# Reading a nanobody interface on a Stenotrophomonas transcriptional regulator

The target, a Stenotrophomonas transcriptional regulator or possibly one domain of it: MLDNAQTDPTPSSTPPDAAGNTAHKTTFELLELAARFRHPAAVAALLEACIIESNGDAQIIARTLAAIVHAQGVRDFSQRSGVSCRQLRRELTGRRPAQFATVLQVTRTLGLSLHLTATGRDG

The starting binder, a 116-residue nanobody: QVQLVESGGGLVQPRGSLRLSCAASGFTFSTSAMSWYRQAPGKEREMVSTIFARGNYTNYSDSVKGRFTISRDNAKNTVYLHMNSLKPEDTAVYYCNAVSFFRNPWGQGTQVTVSS

Here is the predicted structure of the unmutated complex.
């Protein structure tokens, strides 16, 4: 479950992110969010927002990918991606660190291309 | 408080044109992807178009490609949907959405009606 990845609540001492937002989403909130973004362009926009707003937090990004995969149907997604249901659950729900190869397979199956842009001194 | 205010809807004849606007406030508009969705009666809300902040990449649903153009003006915190060659099947409430992970606000919507 997504909740097993992050439950260490941070009271009033939560450090700010770049926008001053460090709130963590519950598994239910992530699933509701992911259900709204089904078109590949919408999924890409959500993931980009997640990466920017979390300051690249790997756990938050992986949990978001898990919710997106779940919203598409884990069994169907496993068949399309060639990643087993077990591996998807283990690596994206935070039971184990996600392998980069898994992230690449998942994003390609979602219809996404990963590209890098050099960040200037502002980025 | 994030706010999105859509405007520019109305009644239009087939093959007519409209321009929708969405004024945004309460977040960093220039780094956010913005989307238009629509919902016809009895149907699920569907993505119409998305414009990414980086590179101003745009994507369109197949049903509107070639007819609709999304654009943004970061100085005015506004996203636009230019709709041309309108068809009765474009009749829907159109919603603006600021794509955000922690907050994912919707506007109230603006009605577009294309008479048959």
């Amino acid at each position: 479950m997504l909740d097993n990845a992050q439950t260490d609540p941070t009271p009033s001492s939560t450090p700010p992110d770049a926008a001053g937002n460090t709130a963590h989403k519950t598994t239910f909130e992530l699933l509701e969010l992911a259900a709204r973004f089904r078109h590949p362009a919408a999924v890409a926009a959500l993931l980009e927002a997640c990466i920017i707003e979390s300051n690249g937090d790997a756990q938050i990004i992986a949990r978001t990918l898990a919710a997106i995969v779940h919203a598409q149907g884990v069994r169907d997604f496993s068949q399309r991606s060639g990643v087993s249901c077990r591996q998807l659950r283990r690596e994206l729900t935070g039971r184990r660190p996600a392998q980069f190869a898994t992230v690449l397979q998942v994003t390609r199956t979602l219809g996404l291309s990963l590209h890098l842009t050099a960040t200037g001194r502002d980025g | 408080q994030v706010q999105l205010v859509e405007s520019g809807g109305g009644l239009v004849q087939p093959r007519g044109s409209l321009r929708l606007s969405c004024a945004a406030s309460g977040f960093t508009f220039s780094t956010s992807a913005m989307s238009w969705y629509r919902q016809a009666p009895g149907k699920e809300r569907e993505m119409v178009s998305t414009i990414f902040a980086r590179g101003n990449y745009t994507n369109y649903s197949d049903s509107v490609k070639g007819r609709f153009t999304i654009s943004r003006d970061n100085a005015k915190n506004t996203v636009y949907l230019h709709m041309n060659s309108l068809k009765p099947e474009d009749t829907a409430v159109y919603y603006c959405n600021a794509v955000s992970f922690f907050r994912n606000p919707w506007g109230q919507g603006t009605q577009v009606t294309v008479s048959s």

Numbering is sequential along each chain, rather than by an antibody scheme, and substitutions always refer to the binder. The site was largely helical, with alanine-rich surfaces at target residues 41 to 49, a nearby loop carrying Phe37 and His39, and the acidic Glu48 and Glu53.

Initially, the binder's CDR2 loop rested on the target's Ala41, Ala44 and Ala45 and hydrogen-bonded to its Thr117. CDR3 reached from the target's Leu33 and Phe37 to its Glu53, while framework Met47 met the target's His39.

All structures and binding changes here come from a model's assessment of each interface, not from measurement.

## Variant 1

p.Ser100Lys/p.Phe102Leu/p.Asn104Met brought a large predicted loss against the starting design, which remained the running best. In CDR3, Ser100 and the Phe102 backbone had hydrogen-bonded to the target's Glu53, and Asn104 had leaned on the target's Leu33. The variant could not be placed reliably. Lysine complements glutamate in charge, but may have been too long to replace a close hydroxyl contact.

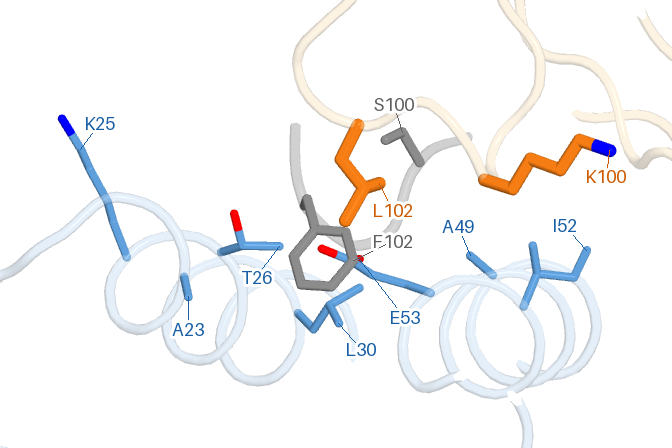
p.Phe102Leu and p.Ser100Lys near the target's Ala49, Ile52 and Glu53, with old side chains gray, new ones orange and target residues blue. The close-ups each come from a single predicted structure, whose polar contacts are dashed; the text goes by what most predictions agree on, which may be fewer bonds.

## Variant 2

p.Thr50Phe/p.Val99Phe/p.Asn104Val ranked worse than the running best and was dropped. Thr50 in CDR2 had only grazed the target's Ala45, while Val99 in CDR3 had fitted against the target's Phe37 and Ala45. No dependable binding geometry emerged. Two new aromatic rings may have crowded that helix face, although the change at binder position 104 could also have contributed.

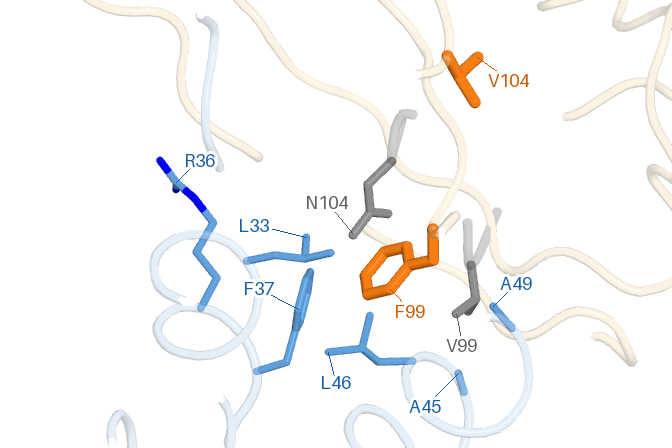
p.Val99Phe and p.Asn104Val beside the target's Leu33, Phe37 and Ala45.

## Variant 3

p.Tyr57Phe/p.Phe101Leu was predicted to be tolerated, ranking about level with the running best, which stayed unchanged. Neither ring at CDR2 position 57 touched the target consistently. Phe101 in CDR3 had contacted the target's Lys25, Leu30, Leu33, Cys50, Ile60 and Thr64; the smaller leucine kept only Cys50 and a backbone hydrogen bond to Glu53. Meanwhile, the binder's Asn97 and Trp106 picked up the target's Arg36, perhaps compensating.

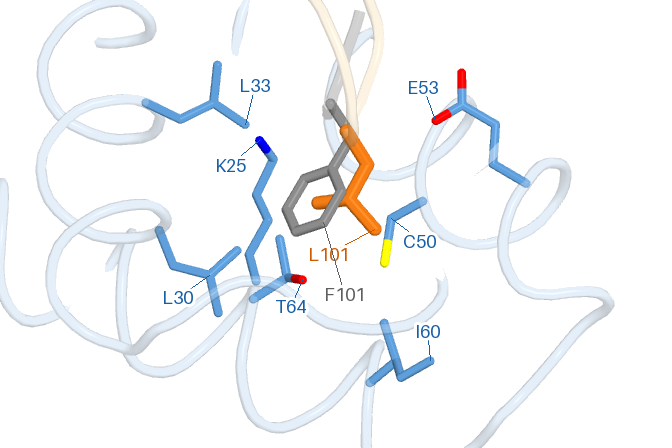
p.Phe101Leu among the target's Leu30, Leu33, Cys50 and Ile60.

## Variant 4

p.Ala33Pro/p.Phe101Leu/p.Arg103Phe gave a predicted gain and became the running best. Ala33 in CDR1 had merely brushed the target's Ala45, whereas proline settled against Ala45, Glu48 and Ala49. Its compact, rigid ring plausibly suited a helix face of short side chains. Leu101 behaved as in variant 3, and neither residue at CDR3 position 103 made a lasting contact.

The binder's Phe52 and Trp106 also gained the target's Glu48 and Arg36, respectively, while Phe102 lost its backbone bond to the target's Glu53. Proline offered the most visible explanation, but was not tested alone.

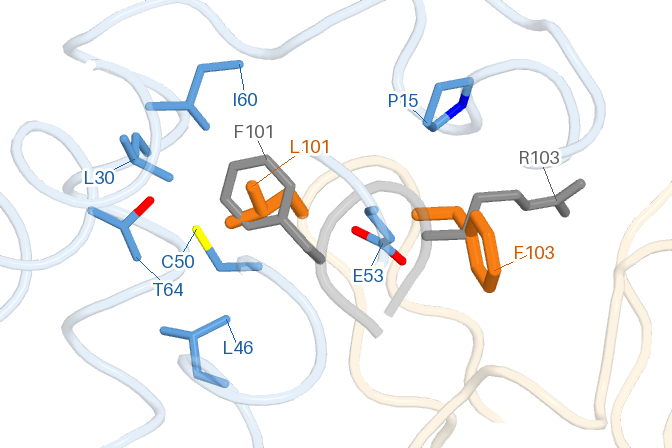
p.Phe101Leu and p.Arg103Phe with the target's Pro15, Leu46, Cys50 and Glu53.

## Variant 5

p.Gly26Asp/p.Leu101Ala was predicted to be very damaging, so variant 4 stood. Gly26 in CDR1 had no regular partner, but Leu101 had rested on the target's Cys50. The model found no convincing arrangement for the complex. Alanine was probably too short for this hydrophobic contact, though replacing glycine can also strain a loop.

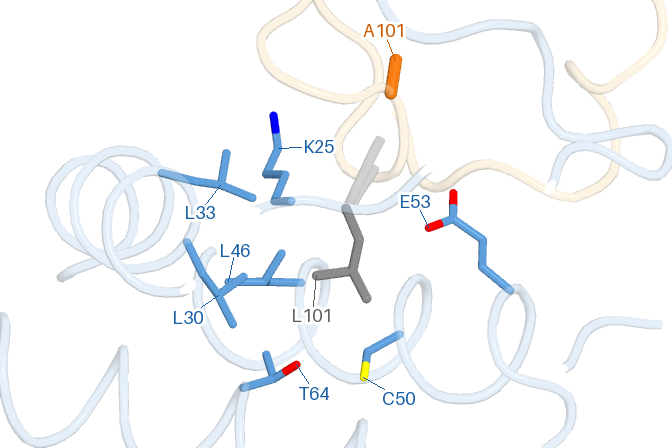
p.Leu101Ala, overlaid on the earlier design's pose, near the target's Leu46, Cys50 and Glu53.

## Variant 6

p.Gly26Arg/p.Ser100Gly/p.Phe103His ranked far below the running best and was discarded, its placement unresolved. Of the three binder residues replaced, only Ser100 had held a steady contact, the hydrogen bond to the target's Glu53. Glycine removes that hydroxyl and loosens the backbone, making it a reasonable suspect. Variant 5, however, had also replaced Gly26.

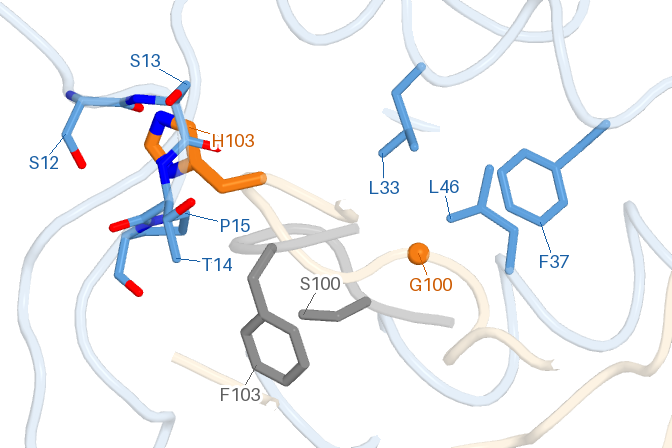
p.Ser100Gly and p.Phe103His, superimposed on the earlier design's pose, with the target's Pro15, Leu33 and Leu46.

## Variant 7

With p.Pro33Arg/p.Phe52Tyr/p.Leu101Ile, the predicted loss was large, and variant 4 remained ahead. All three positions had been in contact: Pro33 and CDR2's Phe52 with the helix around the target's Ala45, and Leu101 with the target's Cys50. The new geometry was uncertain. A long arginine, an added hydroxyl or isoleucine's branch near the backbone could each have disturbed a close fit.

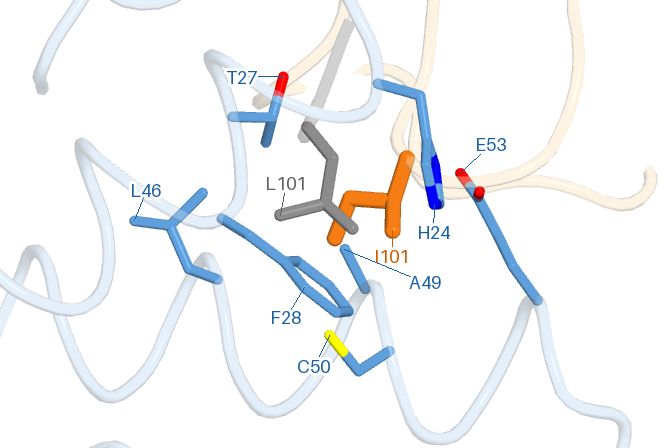
p.Leu101Ile alongside the target's Leu46, Ala49, Cys50 and Glu53.

## Variant 8

p.Asn59Leu/p.Leu101Ile/p.Asn104Gln was predicted to be strongly harmful and was set aside. In the running best, CDR2's Asn59 had lain against the target's Ala41, and Asn104 had hydrogen-bonded to the target's Arg36. No trustworthy pose remained. Ile101 was shared with variant 7, suggesting that shape mattered there as well as hydrophobicity.

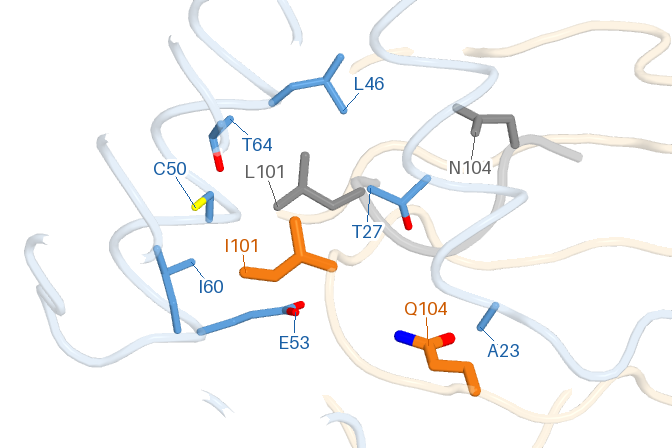
p.Leu101Ile and p.Asn104Gln with the target's Leu46, Cys50, Ile60 and Thr64.

## Variant 9

p.Arg54Leu/p.Val99Ile/p.Ser100Asp ranked far worse, leaving the running best unchanged. Arg54 in CDR2 had already lost its initial bond to the target's Thr117, while Val99 had nestled among the target's Phe37, Ala45 and Leu46. Without a credible complex, the cause could only be inferred. Aspartate would put a negative charge beside the target's Glu53, and isoleucine might overfill valine's space.

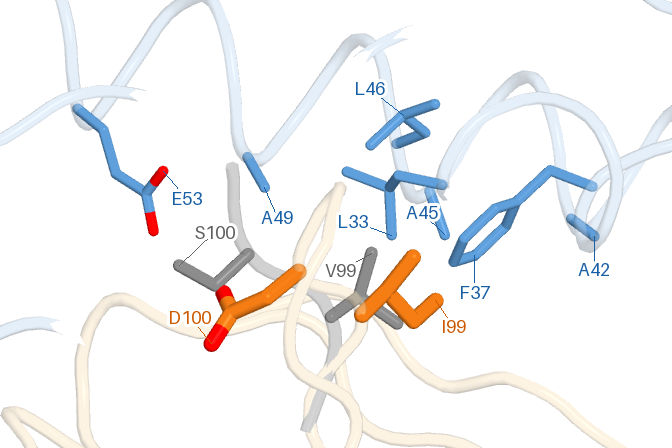
p.Val99Ile and p.Ser100Asp, laid over the earlier design's pose, near the target's Phe37, Leu46 and Glu53.

## Variant 10

p.Thr31Ile/p.Pro33Ala/p.Ser100Thr produced a large predicted loss and was not kept. Thr31 in CDR1 had only skimmed the target's Ile52, and the variant's position on the target was unclear. Restoring Ala33 gave up the proline ring, but the starting design had docked with alanine there. Threonine at binder position 100 retained a hydroxyl, so its extra methyl may have hindered the approach to the target's Glu53.

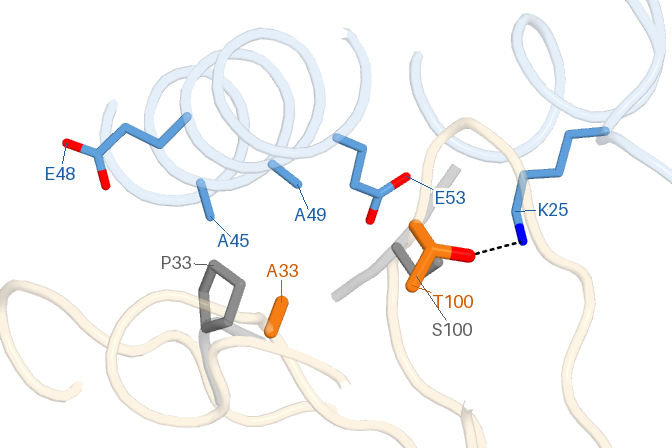
p.Ser100Thr and p.Pro33Ala facing the target's Ala45, Glu48, Ala49 and Glu53.

## Variant 11

p.Pro33Ile/p.Arg54Asp/p.Asn104Arg was predicted to be severely damaging, and variant 4 stayed. The substitutions removed proline's fit against the target's helix and Asn104's hydrogen bond to the target's Arg36, yielding no reliable docking. Arginine at binder position 104 could have been repelled by that target arginine, while isoleucine may have been too bulky at binder position 33.

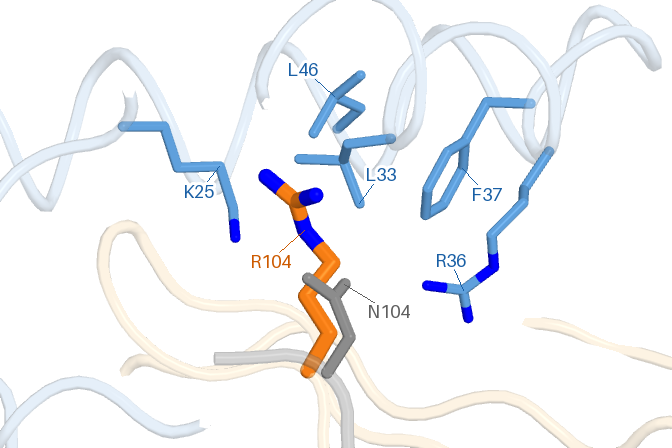
p.Asn104Arg, placed on the earlier design's pose, beside the target's Leu33, Arg36 and Phe37.

## Variant 12

p.Arg54Thr/p.Tyr57Phe was predicted to be advantageous and replaced variant 4 as the running best. Binder position 54 had no stable contact before or after, and the ring at 57 traded a glancing touch on the target's Ala41 for one on His115. Nearby, the binder's Met47 gained the target's Ala41 and Thr50 gained its Ala45, while Phe52 and Trp106 released the target's Ala45 and Arg36, respectively.

CDR2 may have settled differently, but the substituted residues' own contacts did not explain the gain.

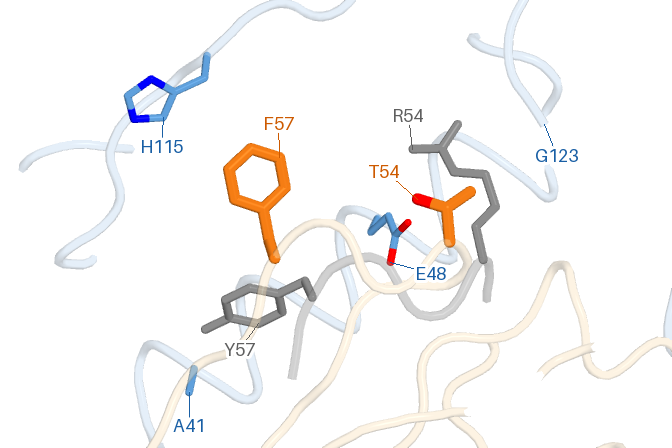
p.Tyr57Phe and p.Arg54Thr with the target's Ala41, Glu48 and His115.

## Variant 13

p.Pro33Ile/p.Phe57Leu ranked far below variant 12 and was rejected, with no well-defined complex. Phe57 had hardly reached the target's His115, whereas Pro33 had sat firmly on the target's Ala45, Glu48 and Ala49. Together with variant 11, this suggested that a larger, branched side chain fitted poorly against that helix.

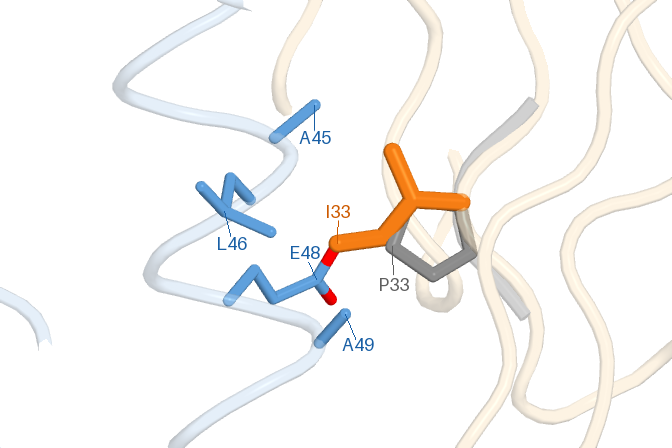
p.Pro33Ile, overlaid on the earlier design's pose, at the target's Ala45, Glu48 and Ala49.

## Variant 14

For p.Phe52Trp/p.Ser100Asp/p.Phe102Tyr, the model predicted a large loss, so variant 12 stood. Phe52 had covered the target's Ala44 and Glu48, and Phe102 its Asn21 and Glu53. The variant's orientation could not be established. As in variant 9, Asp100 risked repulsion from the target's Glu53, though the larger tryptophan was another possible cause.

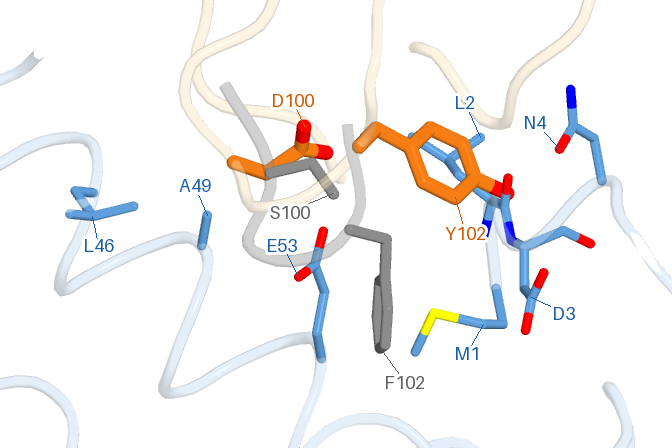
p.Phe102Tyr and p.Ser100Asp, superimposed on the earlier design's pose, with the target's Leu46, Ala49 and Glu53.

## Variant 15

p.Pro33His/p.Ala53Tyr was predicted to be very harmful and was not carried forward. The binder's Ala53, in CDR2, had hydrogen-bonded through its backbone to the target's Glu48, which Pro33 also touched. No secure placement survived. Two aromatic side chains may have held the loops away from a helix that small residues had approached closely.

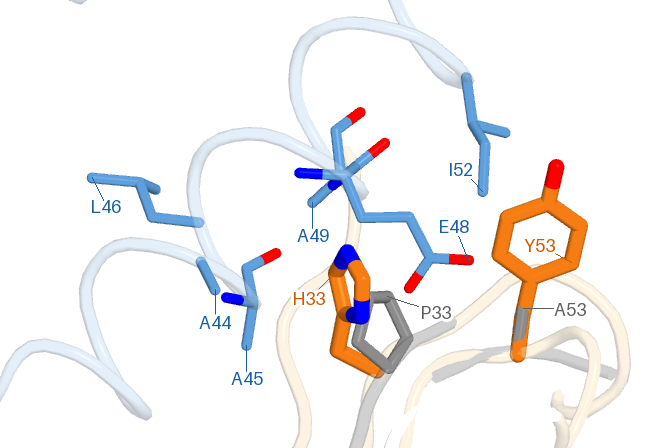
p.Pro33His and p.Ala53Tyr, set on the earlier design's pose, near the target's Ala45, Glu48 and Ile52.

## Variant 16

p.Thr54Ile/p.Phe103Arg ranked far worse than the running best and was dropped, again lacking a dependable pose. Neither binder position had made a consistent contact, and Arg103 had been present in the starting design. The contacts therefore offered no explanation; an effect on loop shape was one possibility.

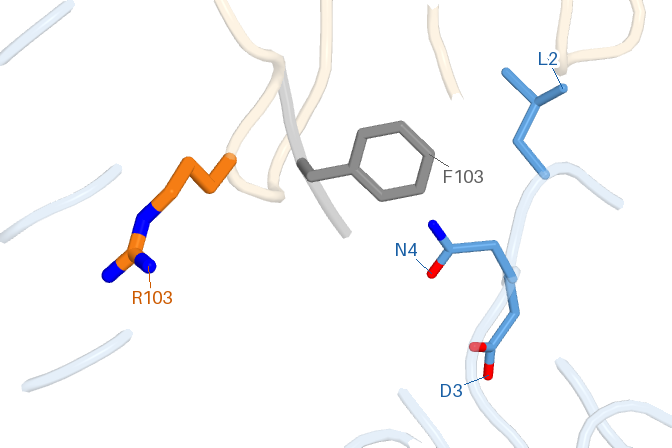
p.Phe103Arg, laid over the earlier design's pose, with the target's Leu2, Asp3 and Asn4.

## Variant 17

p.Thr50Ser/p.Phe102Tyr/p.Asn104Gln was predicted to be helpful and became the running best. Ser50 kept threonine's hydrogen bond to the backbone of the target's Ala41 but shed its packing on Ala41 and Ala45. Tyr102 stayed against the target's Glu53 without reaching Asn21. The longer Gln104 exchanged a hydrogen bond to the target's Arg36 for packing against both Leu33 and Arg36.

Framework Met47 and Ser61 also gained the target's Ala42 and His39, respectively, perhaps because serine allowed a closer approach. No single substitution could be credited. Still, Gln104 and Tyr102 had appeared in variants 8 and 14, so those losses probably arose from accompanying changes.

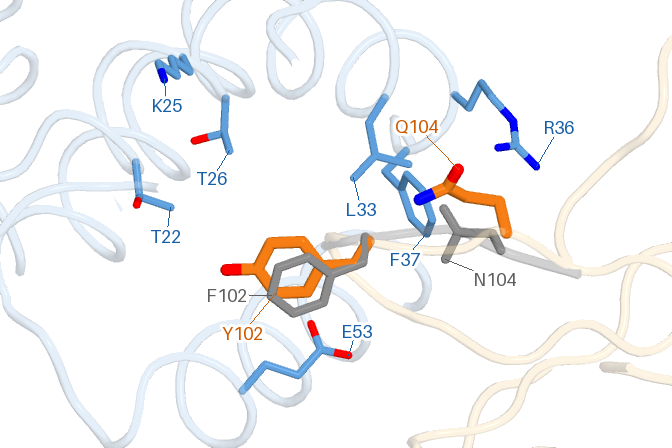
p.Phe102Tyr and p.Asn104Gln beside the target's Leu33, Arg36, Phe37 and Glu53.

## The resulting design

Variant 17 was the overall best, combining the substitutions of variants 4, 12 and 17. It ranked far better than the start, although its predicted interface was only moderately confident.

Its sequence: QVQLVESGGGLVQPRGSLRLSCAASGFTFSTSPMSWYRQAPGKEREMVSSIFATGNFTNYSDSVKGRFTISRDNAKNTVYLHMNSLKPEDTAVYYCNAVSLYFQPWGQGTQVTVSS

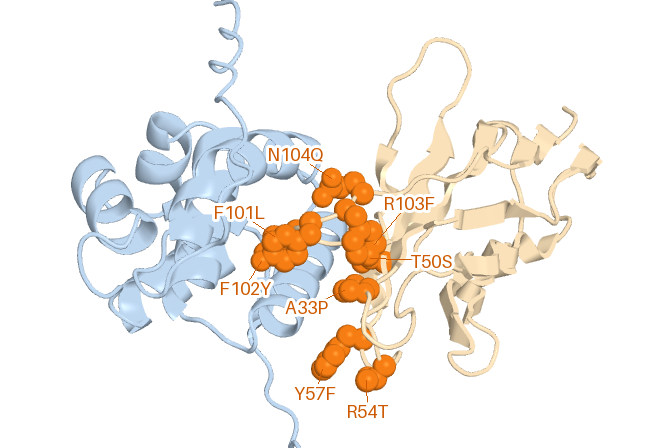
The whole final complex, with the target pale blue, the binder pale orange and side chains differing from the start as orange spheres.

## What this target wants from a binder

The predictions favored compact residues against the target's alanine-rich helix: Pro33 on Ala45, Glu48 and Ala49, Val99 on Phe37, Ala45 and Leu46, and a small hydroxyl at binder position 50 for the Ala41 backbone. The binder's Phe52 lay on the target's Ala44 and Glu48, while Met47, Asn59 and Ser61 covered the target's His39 to Ala42 stretch.

In CDR3, they favored serine at 100 to hydrogen-bond with the target's Glu53, leucine or phenylalanine at 101 against its Cys50, an aromatic ring at 102 over its Glu53, and a neutral amide at 104 beside its Leu33 and Arg36.

They disfavored bulk at binder positions 33, 50 and 99, alanine or isoleucine at 101, every tested replacement of Ser100, and like charges facing the target's Glu53 or Arg36. These preferences remain inferences, because every variant combined substitutions, and even positions without steady contacts, such as the binder's 54 and 103, appeared to influence predicted binding.